The target was ATP synthase subunit delta from Erysipelothrix.

Target sequence: MLMIISTKVYAEALYQVGVETRKPLEFYEALQTFQEFLNDEEFNRIMVATFLDQNALTPVWNELGKIFPQEVVKFLGMIQDAKLMSDFSRVLREYRDFLEEGKHLNVVEVTSPKVLTEDEKGQLMHNLKTRYEGVFEVAYHVDDSLINGLVVRVNHDIYDTSIKSKLDRILNQGGLENE

Starting nanobody, numbered sequentially along the chain: QVQLQESGGGLVQAGGSLRLSCAASERTFSDYAMGWFRQGPGKEREFAAAIGRAGISTYYADSVKGRFTISRDNDKNTVYLQMNSLKPDDTAVYYCAALGSVPISALRRREAYDYWGQGTQVTVSS

All structures and binding outcomes described here were computed, and none was measured.

## Variant 1: A54F

A54F, in CDR2, was predicted to be helpful and was carried forward. The binder's Ala54 had rested against target Glu26 and hydrogen-bonded through its backbone to target Glu29. Phenylalanine kept both contacts and extended the packing to target Leu25 and Glu29. Its ring probably covered nonpolar surface that a methyl group could not reach, including the carbon stems of the glutamates.

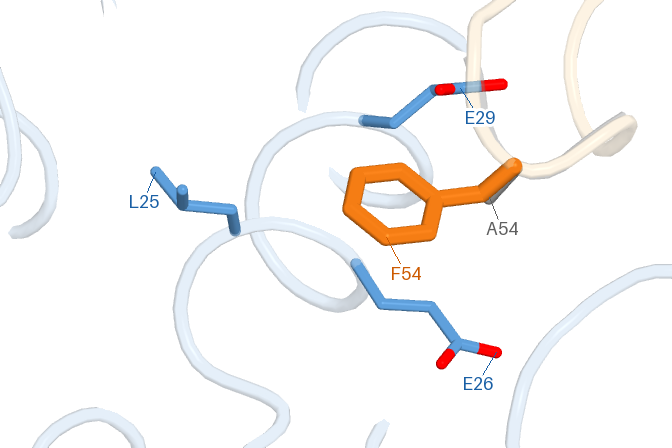
A54F beside target Leu25, Glu26 and Glu29, with the old side chain gray, the new one orange and target residues blue. Each close-up shows one of several predicted models, with close polar atoms joined by dashes; the text goes by what most predictions agree on, which may be fewer bonds.

## Variant 2: I104K and D114L

Combining I104K and D114L in CDR3 gave a much poorer predicted binder, and both were discarded. The binder's Ile104 had lain against target Gln32, Thr33 and Glu36, and its Asp114 against target Met125. The variant could not be placed reliably on the target, so its contacts were unknown, and neither substitution could be blamed alone.

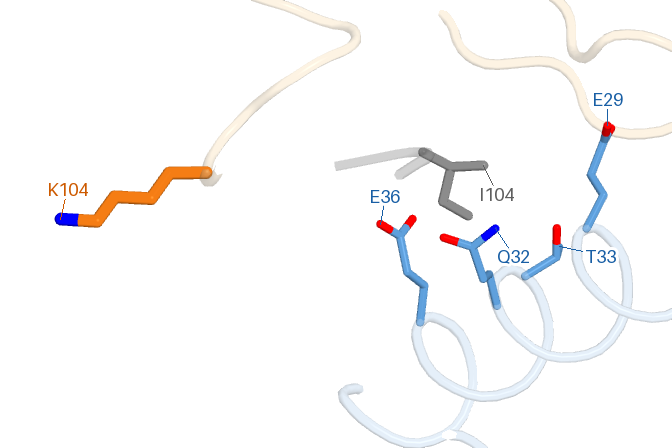
I104K near target Glu29, Gln32, Thr33 and Glu36, with the variant superimposed on the earlier pose.

## Variant 3: Y113I

With Y113I, in CDR3, predicted affinity was lower, and tyrosine was retained. Neither side chain touched the target consistently. Elsewhere, however, binder Ser101 and Val102 lost their hydrogen bonds to the backbone of target Val138 and Phe136, and Val102 no longer packed against target Val135. The tyrosine may have supported the loop shape that fitted this target strand.

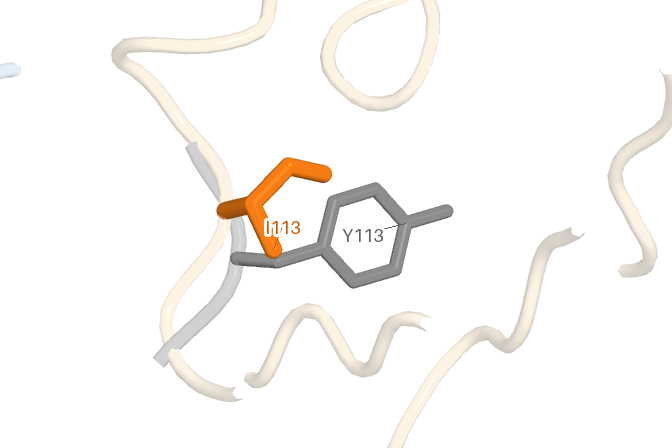
Y113I, with no target residue near enough to draw.

## Variant 4: G100A

G100A, also in CDR3, produced a better predicted binder and joined A54F in the best design so far. Glycine had only grazed target Met125 and Phe136, whereas alanine settled against Met125. The added methyl probably suited the hydrophobic methionine, and it may also have stiffened the loop.

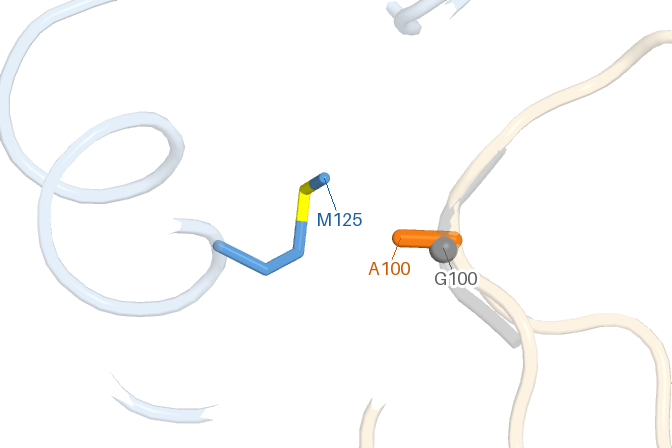
G100A beside target Met125.

## Variant 5: F54W

F54W was predicted to be harmless but brought no gain, so phenylalanine stayed. Tryptophan covered the same target residues, Leu25, Glu26 and Glu29, and kept the backbone hydrogen bond. The larger ring apparently had little more to reach. Binder contacts with target Gly122, His126 and Lys129 were lost elsewhere, without an evident net cost.

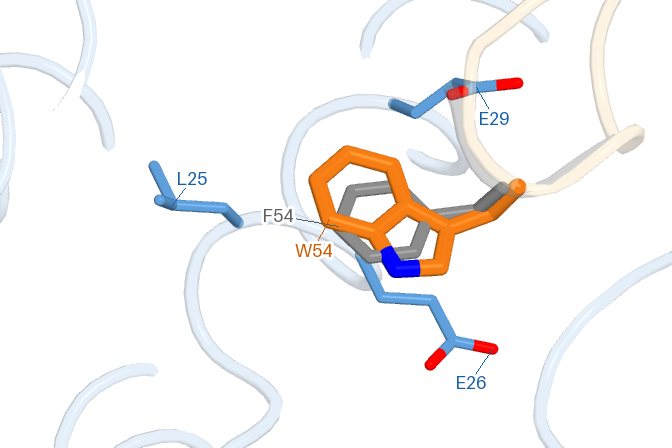
F54W beside target Leu25, Glu26 and Glu29.

## Variant 6: S101M

S101M, in CDR3, lowered predicted affinity and was dropped. Serine had hydrogen-bonded to the backbone of target Val138. Methionine packed against target Met125 and Val138 but lacked that bond. Binder Tyr59 gained contact with target Glu36, while binder Gln1, Asp31 and Tyr32 lost contacts with target His126 or Lys129. Extra hydrophobic packing seemed a poor exchange for a small hydroxyl group at the strand.

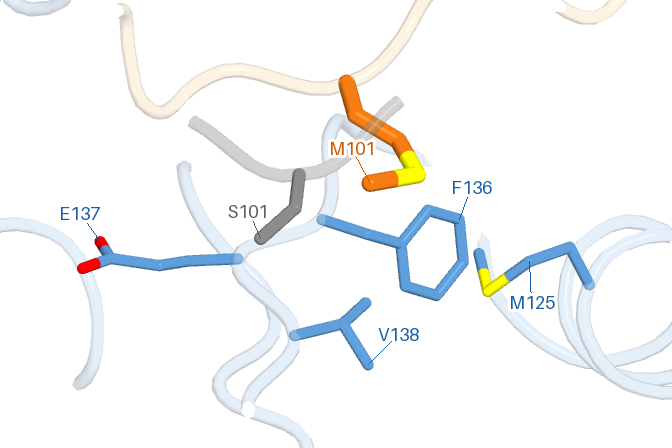
S101M with target Met125, Phe136, Glu137 and Val138.

## Variant 7: S57R

S57R, in CDR2, was predicted to be very harmful and was not kept. Serine had hydrogen-bonded to target Thr33. Arginine instead lay along the target helix, bonding to Gln32 and forming a salt bridge with Glu36, and neighboring binder residues gained hydrogen bonds too. Across the interface, however, contacts with target His126 and Lys129 disappeared, including the salt bridge from binder Asp31. Accommodating the long side chain may have compromised the overall fit.

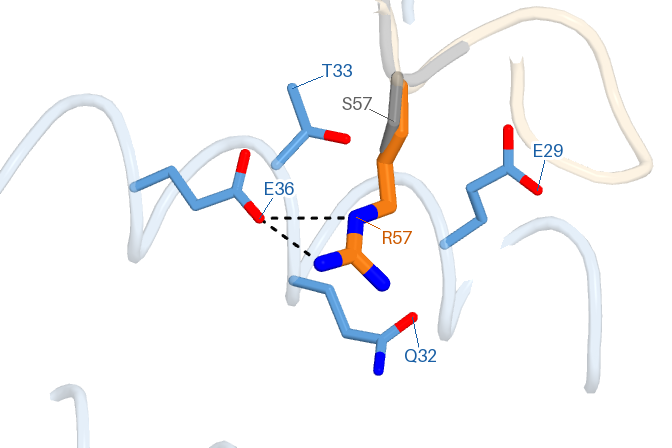
S57R with target Glu29, Gln32, Thr33 and Glu36.

## Variant 8: G55D

The CDR2 substitution G55D gave a far poorer predicted binder, and glycine remained. It had only brushed target Glu29, and the variant yielded no dependable model of the complex. Repulsion between the two carboxylates was one possible cause, and loss of a backbone conformation favored by glycine was another.

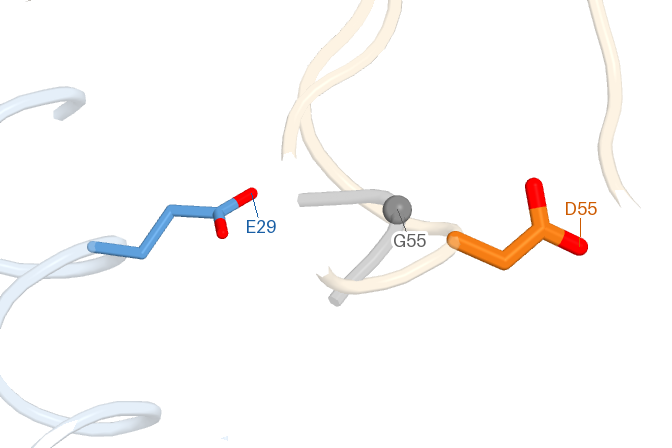
G55D near target Glu29, with the variant overlaid on the earlier pose.

## Variant 9: G52T

After G52T, in CDR2, predicted affinity was lower, so the substitution was set aside. Glycine had scarcely reached target Glu29, whereas threonine packed against it and formed a hydrogen bond. Yet binder Ser57 lost its backbone bond to that glutamate, binder Ile104 left target Thr33, and binder Arg108 lost its salt bridge to target Glu36. The new contact seemed to displace more useful ones.

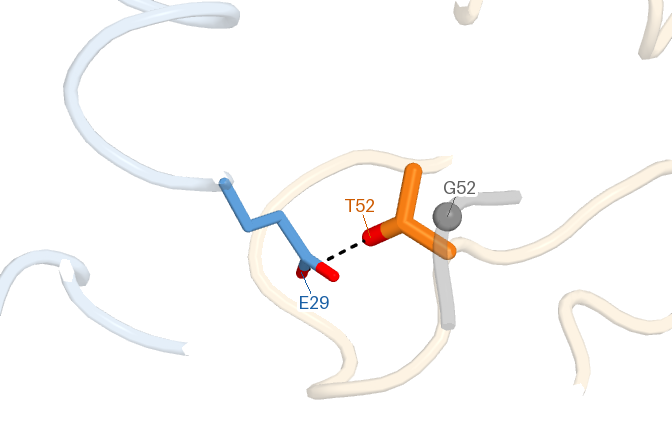
G52T beside target Glu29.

## Variant 10: S57A and I104V

Together, S57A in CDR2 and I104V in CDR3 gave higher predicted affinity, and both entered the best design so far. Binder Ala57 gave up the hydrogen bond to target Thr33 but packed against target Glu29, keeping its backbone bond there. Binder Val104 retained the packing and backbone bond at target Gln32 while releasing target Thr33 and Glu36. Smaller side chains may have seated the loops more comfortably on the helix, although neither substitution was tested alone.

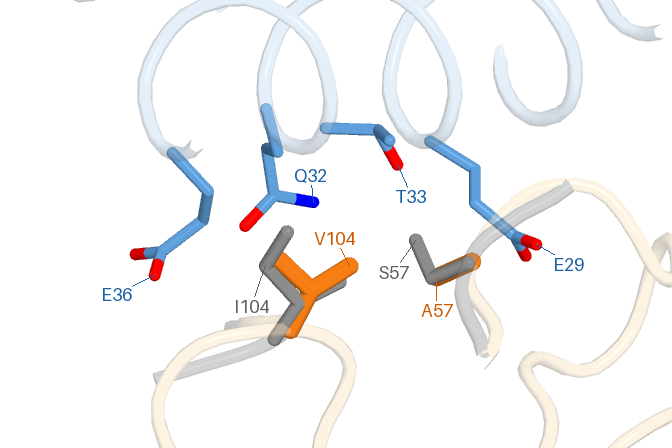
I104V and S57A with target Glu29, Gln32, Thr33 and Glu36.

## Variant 11: G55K and S101K

The pair G55K and S101K was predicted to be harmful and was discarded. Binder Lys55, like glycine, hardly met target Glu29, despite their opposite charges. Binder Lys101 still touched target Val138 but lacked serine's hydrogen bond. Contacts with target Glu118, Met125 and Lys129 were also lost. This variant alone could not separate the effects of the two lysines.

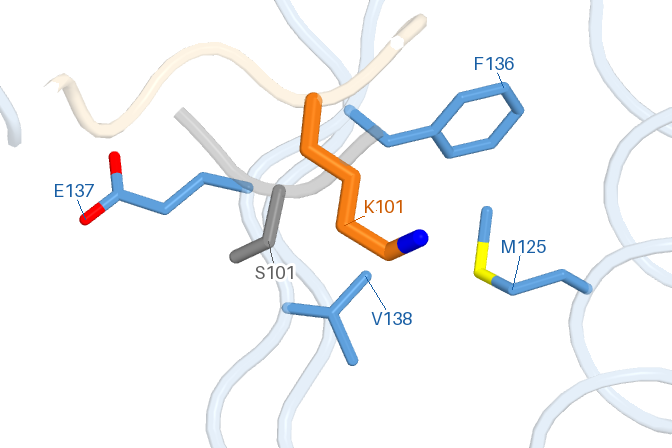
S101K with target Met125, Phe136, Glu137 and Val138.

## Variant 12: Y59Q

Y59Q, in CDR2, left predicted affinity about the same and was not adopted. Tyrosine had made only glancing contact with target Thr33 and Glu36, and glutamine merely skimmed Glu36. This peripheral position appeared to contribute little with either side chain.

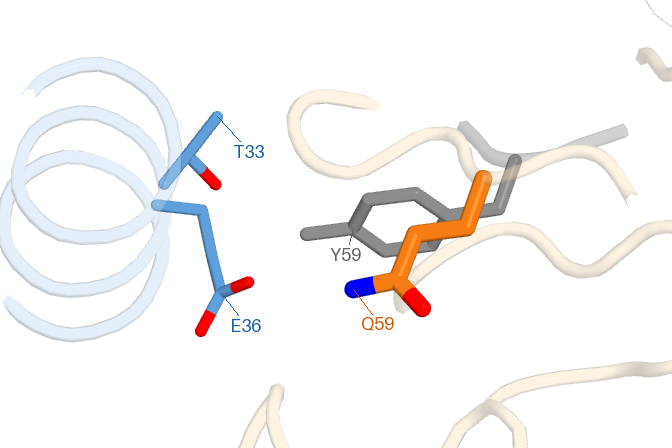
Y59Q near target Thr33 and Glu36.

## Variant 13: F54N and E111D

With F54N in CDR2 and E111D in CDR3, predicted affinity was much lower, and neither was kept. Binder Phe54 had covered the patch around target Leu25, and the backbone of binder Glu111 had bonded to target Lys121. No trustworthy arrangement emerged for the variant. Replacing the ring with a small polar amide was a plausible cause, but the shorter acid at position 111 could also have mattered.

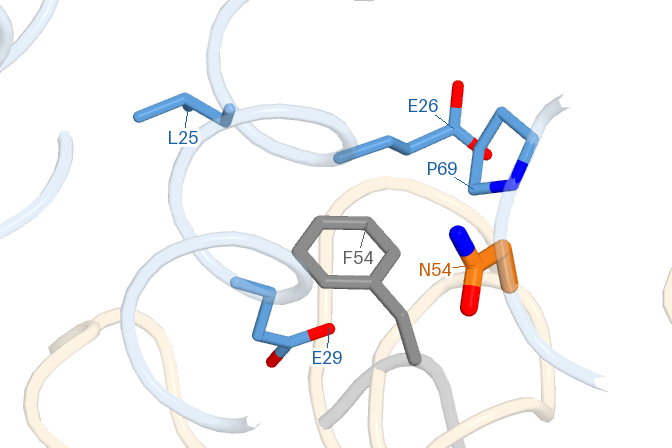
F54N with target Leu25, Glu26, Glu29 and Pro69.

## Variant 14: S101K

S101K alone made a much poorer predicted binder, so serine stayed. The nanobody shifted on the target. Its Lys101 exchanged serine's contacts at target Val138 for hydrogen bonds to the backbone of target Lys129, Tyr132 and Phe136. Binder Arg45 lost its salt bridge to target Glu118, and binder Tyr32 and Ala100 lost their packing. As with methionine, a long side chain seemed unable to replace serine at the strand. The contacts did not explain why the penalty had been smaller alongside G55K.

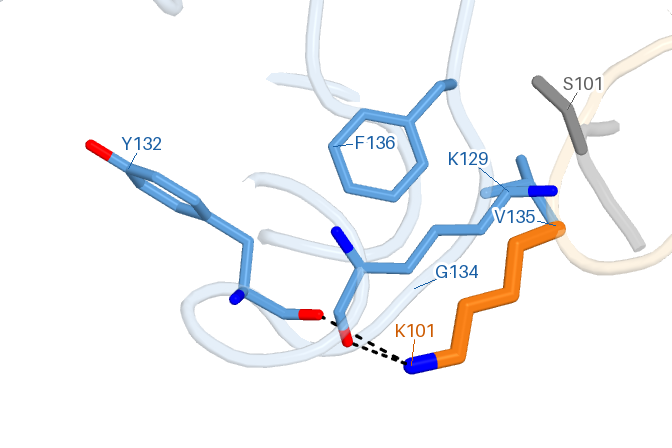
S101K with target Lys129, Tyr132, Gly134, Val135 and Phe136, with the old binder superimposed on the new pose.

## Variant 15: Y113P

Y113P was predicted to be harmful and was dropped. Tyrosine had lightly touched target Lys121, and proline made no lasting contact. The binder gained contacts with target Glu29, Met125 and Val135, but lost its Arg45 salt bridge and the packing of its Tyr32 and Ala100. As with isoleucine, the effect was probably indirect, through the shape of CDR3.

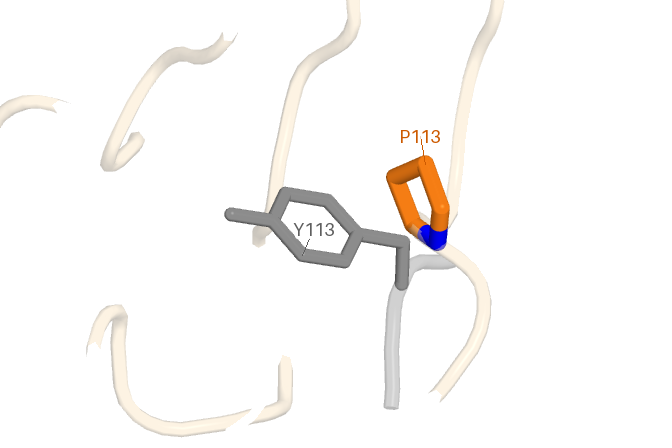
Y113P, with no target residue close enough to show.

## The resulting design

The best design overall carried A54F, S57A, G100A and I104V. It was a far better predicted binder than the starting nanobody, and its interface was modelled with confidence.

Final sequence: QVQLQESGGGLVQAGGSLRLSCAASERTFSDYAMGWFRQGPGKEREFAAAIGRFGIATYYADSVKGRFTISRDNDKNTVYLQMNSLKPDDTAVYYCAALASVPVSALRRREAYDYWGQGTQVTVSS

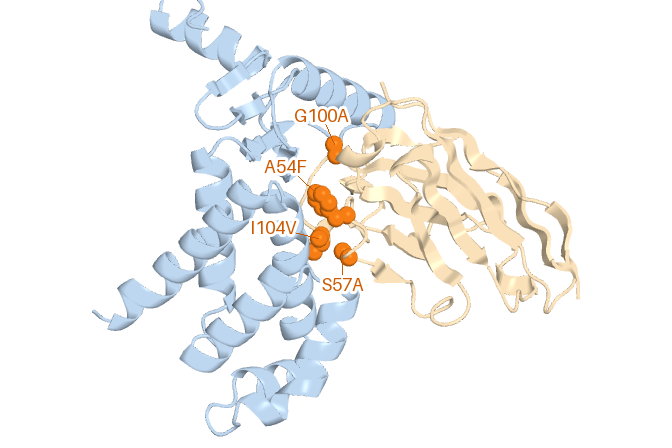
The whole final complex, with the target pale blue, the binder pale orange and side chains that differ from the start as orange spheres.

On the target helix bearing Glu29 and Gln32, the predictions favored hydrogen bonds from the binder's backbone, surrounded by nonpolar packing. In the binder, this meant an aromatic ring at 54, glycines at 52 and 55, and the compact pair Ala57 and Val104, with the unchanged Ile56 reaching target Phe68 and Pro69. In CDR3, they favored alanine at 100 against target Met125 and serine at 101, which joined binder Val102 in bonding to the target strand from Phe136 to Val138. Binder Tyr113 was best left in place, probably as loop support.

The predictions disfavored long side chains at binder positions 57 and 101, an acid at 55 and threonine at 52. Local gains were not enough when the binder also lost contacts with the target helix running from Glu118 to Lys129.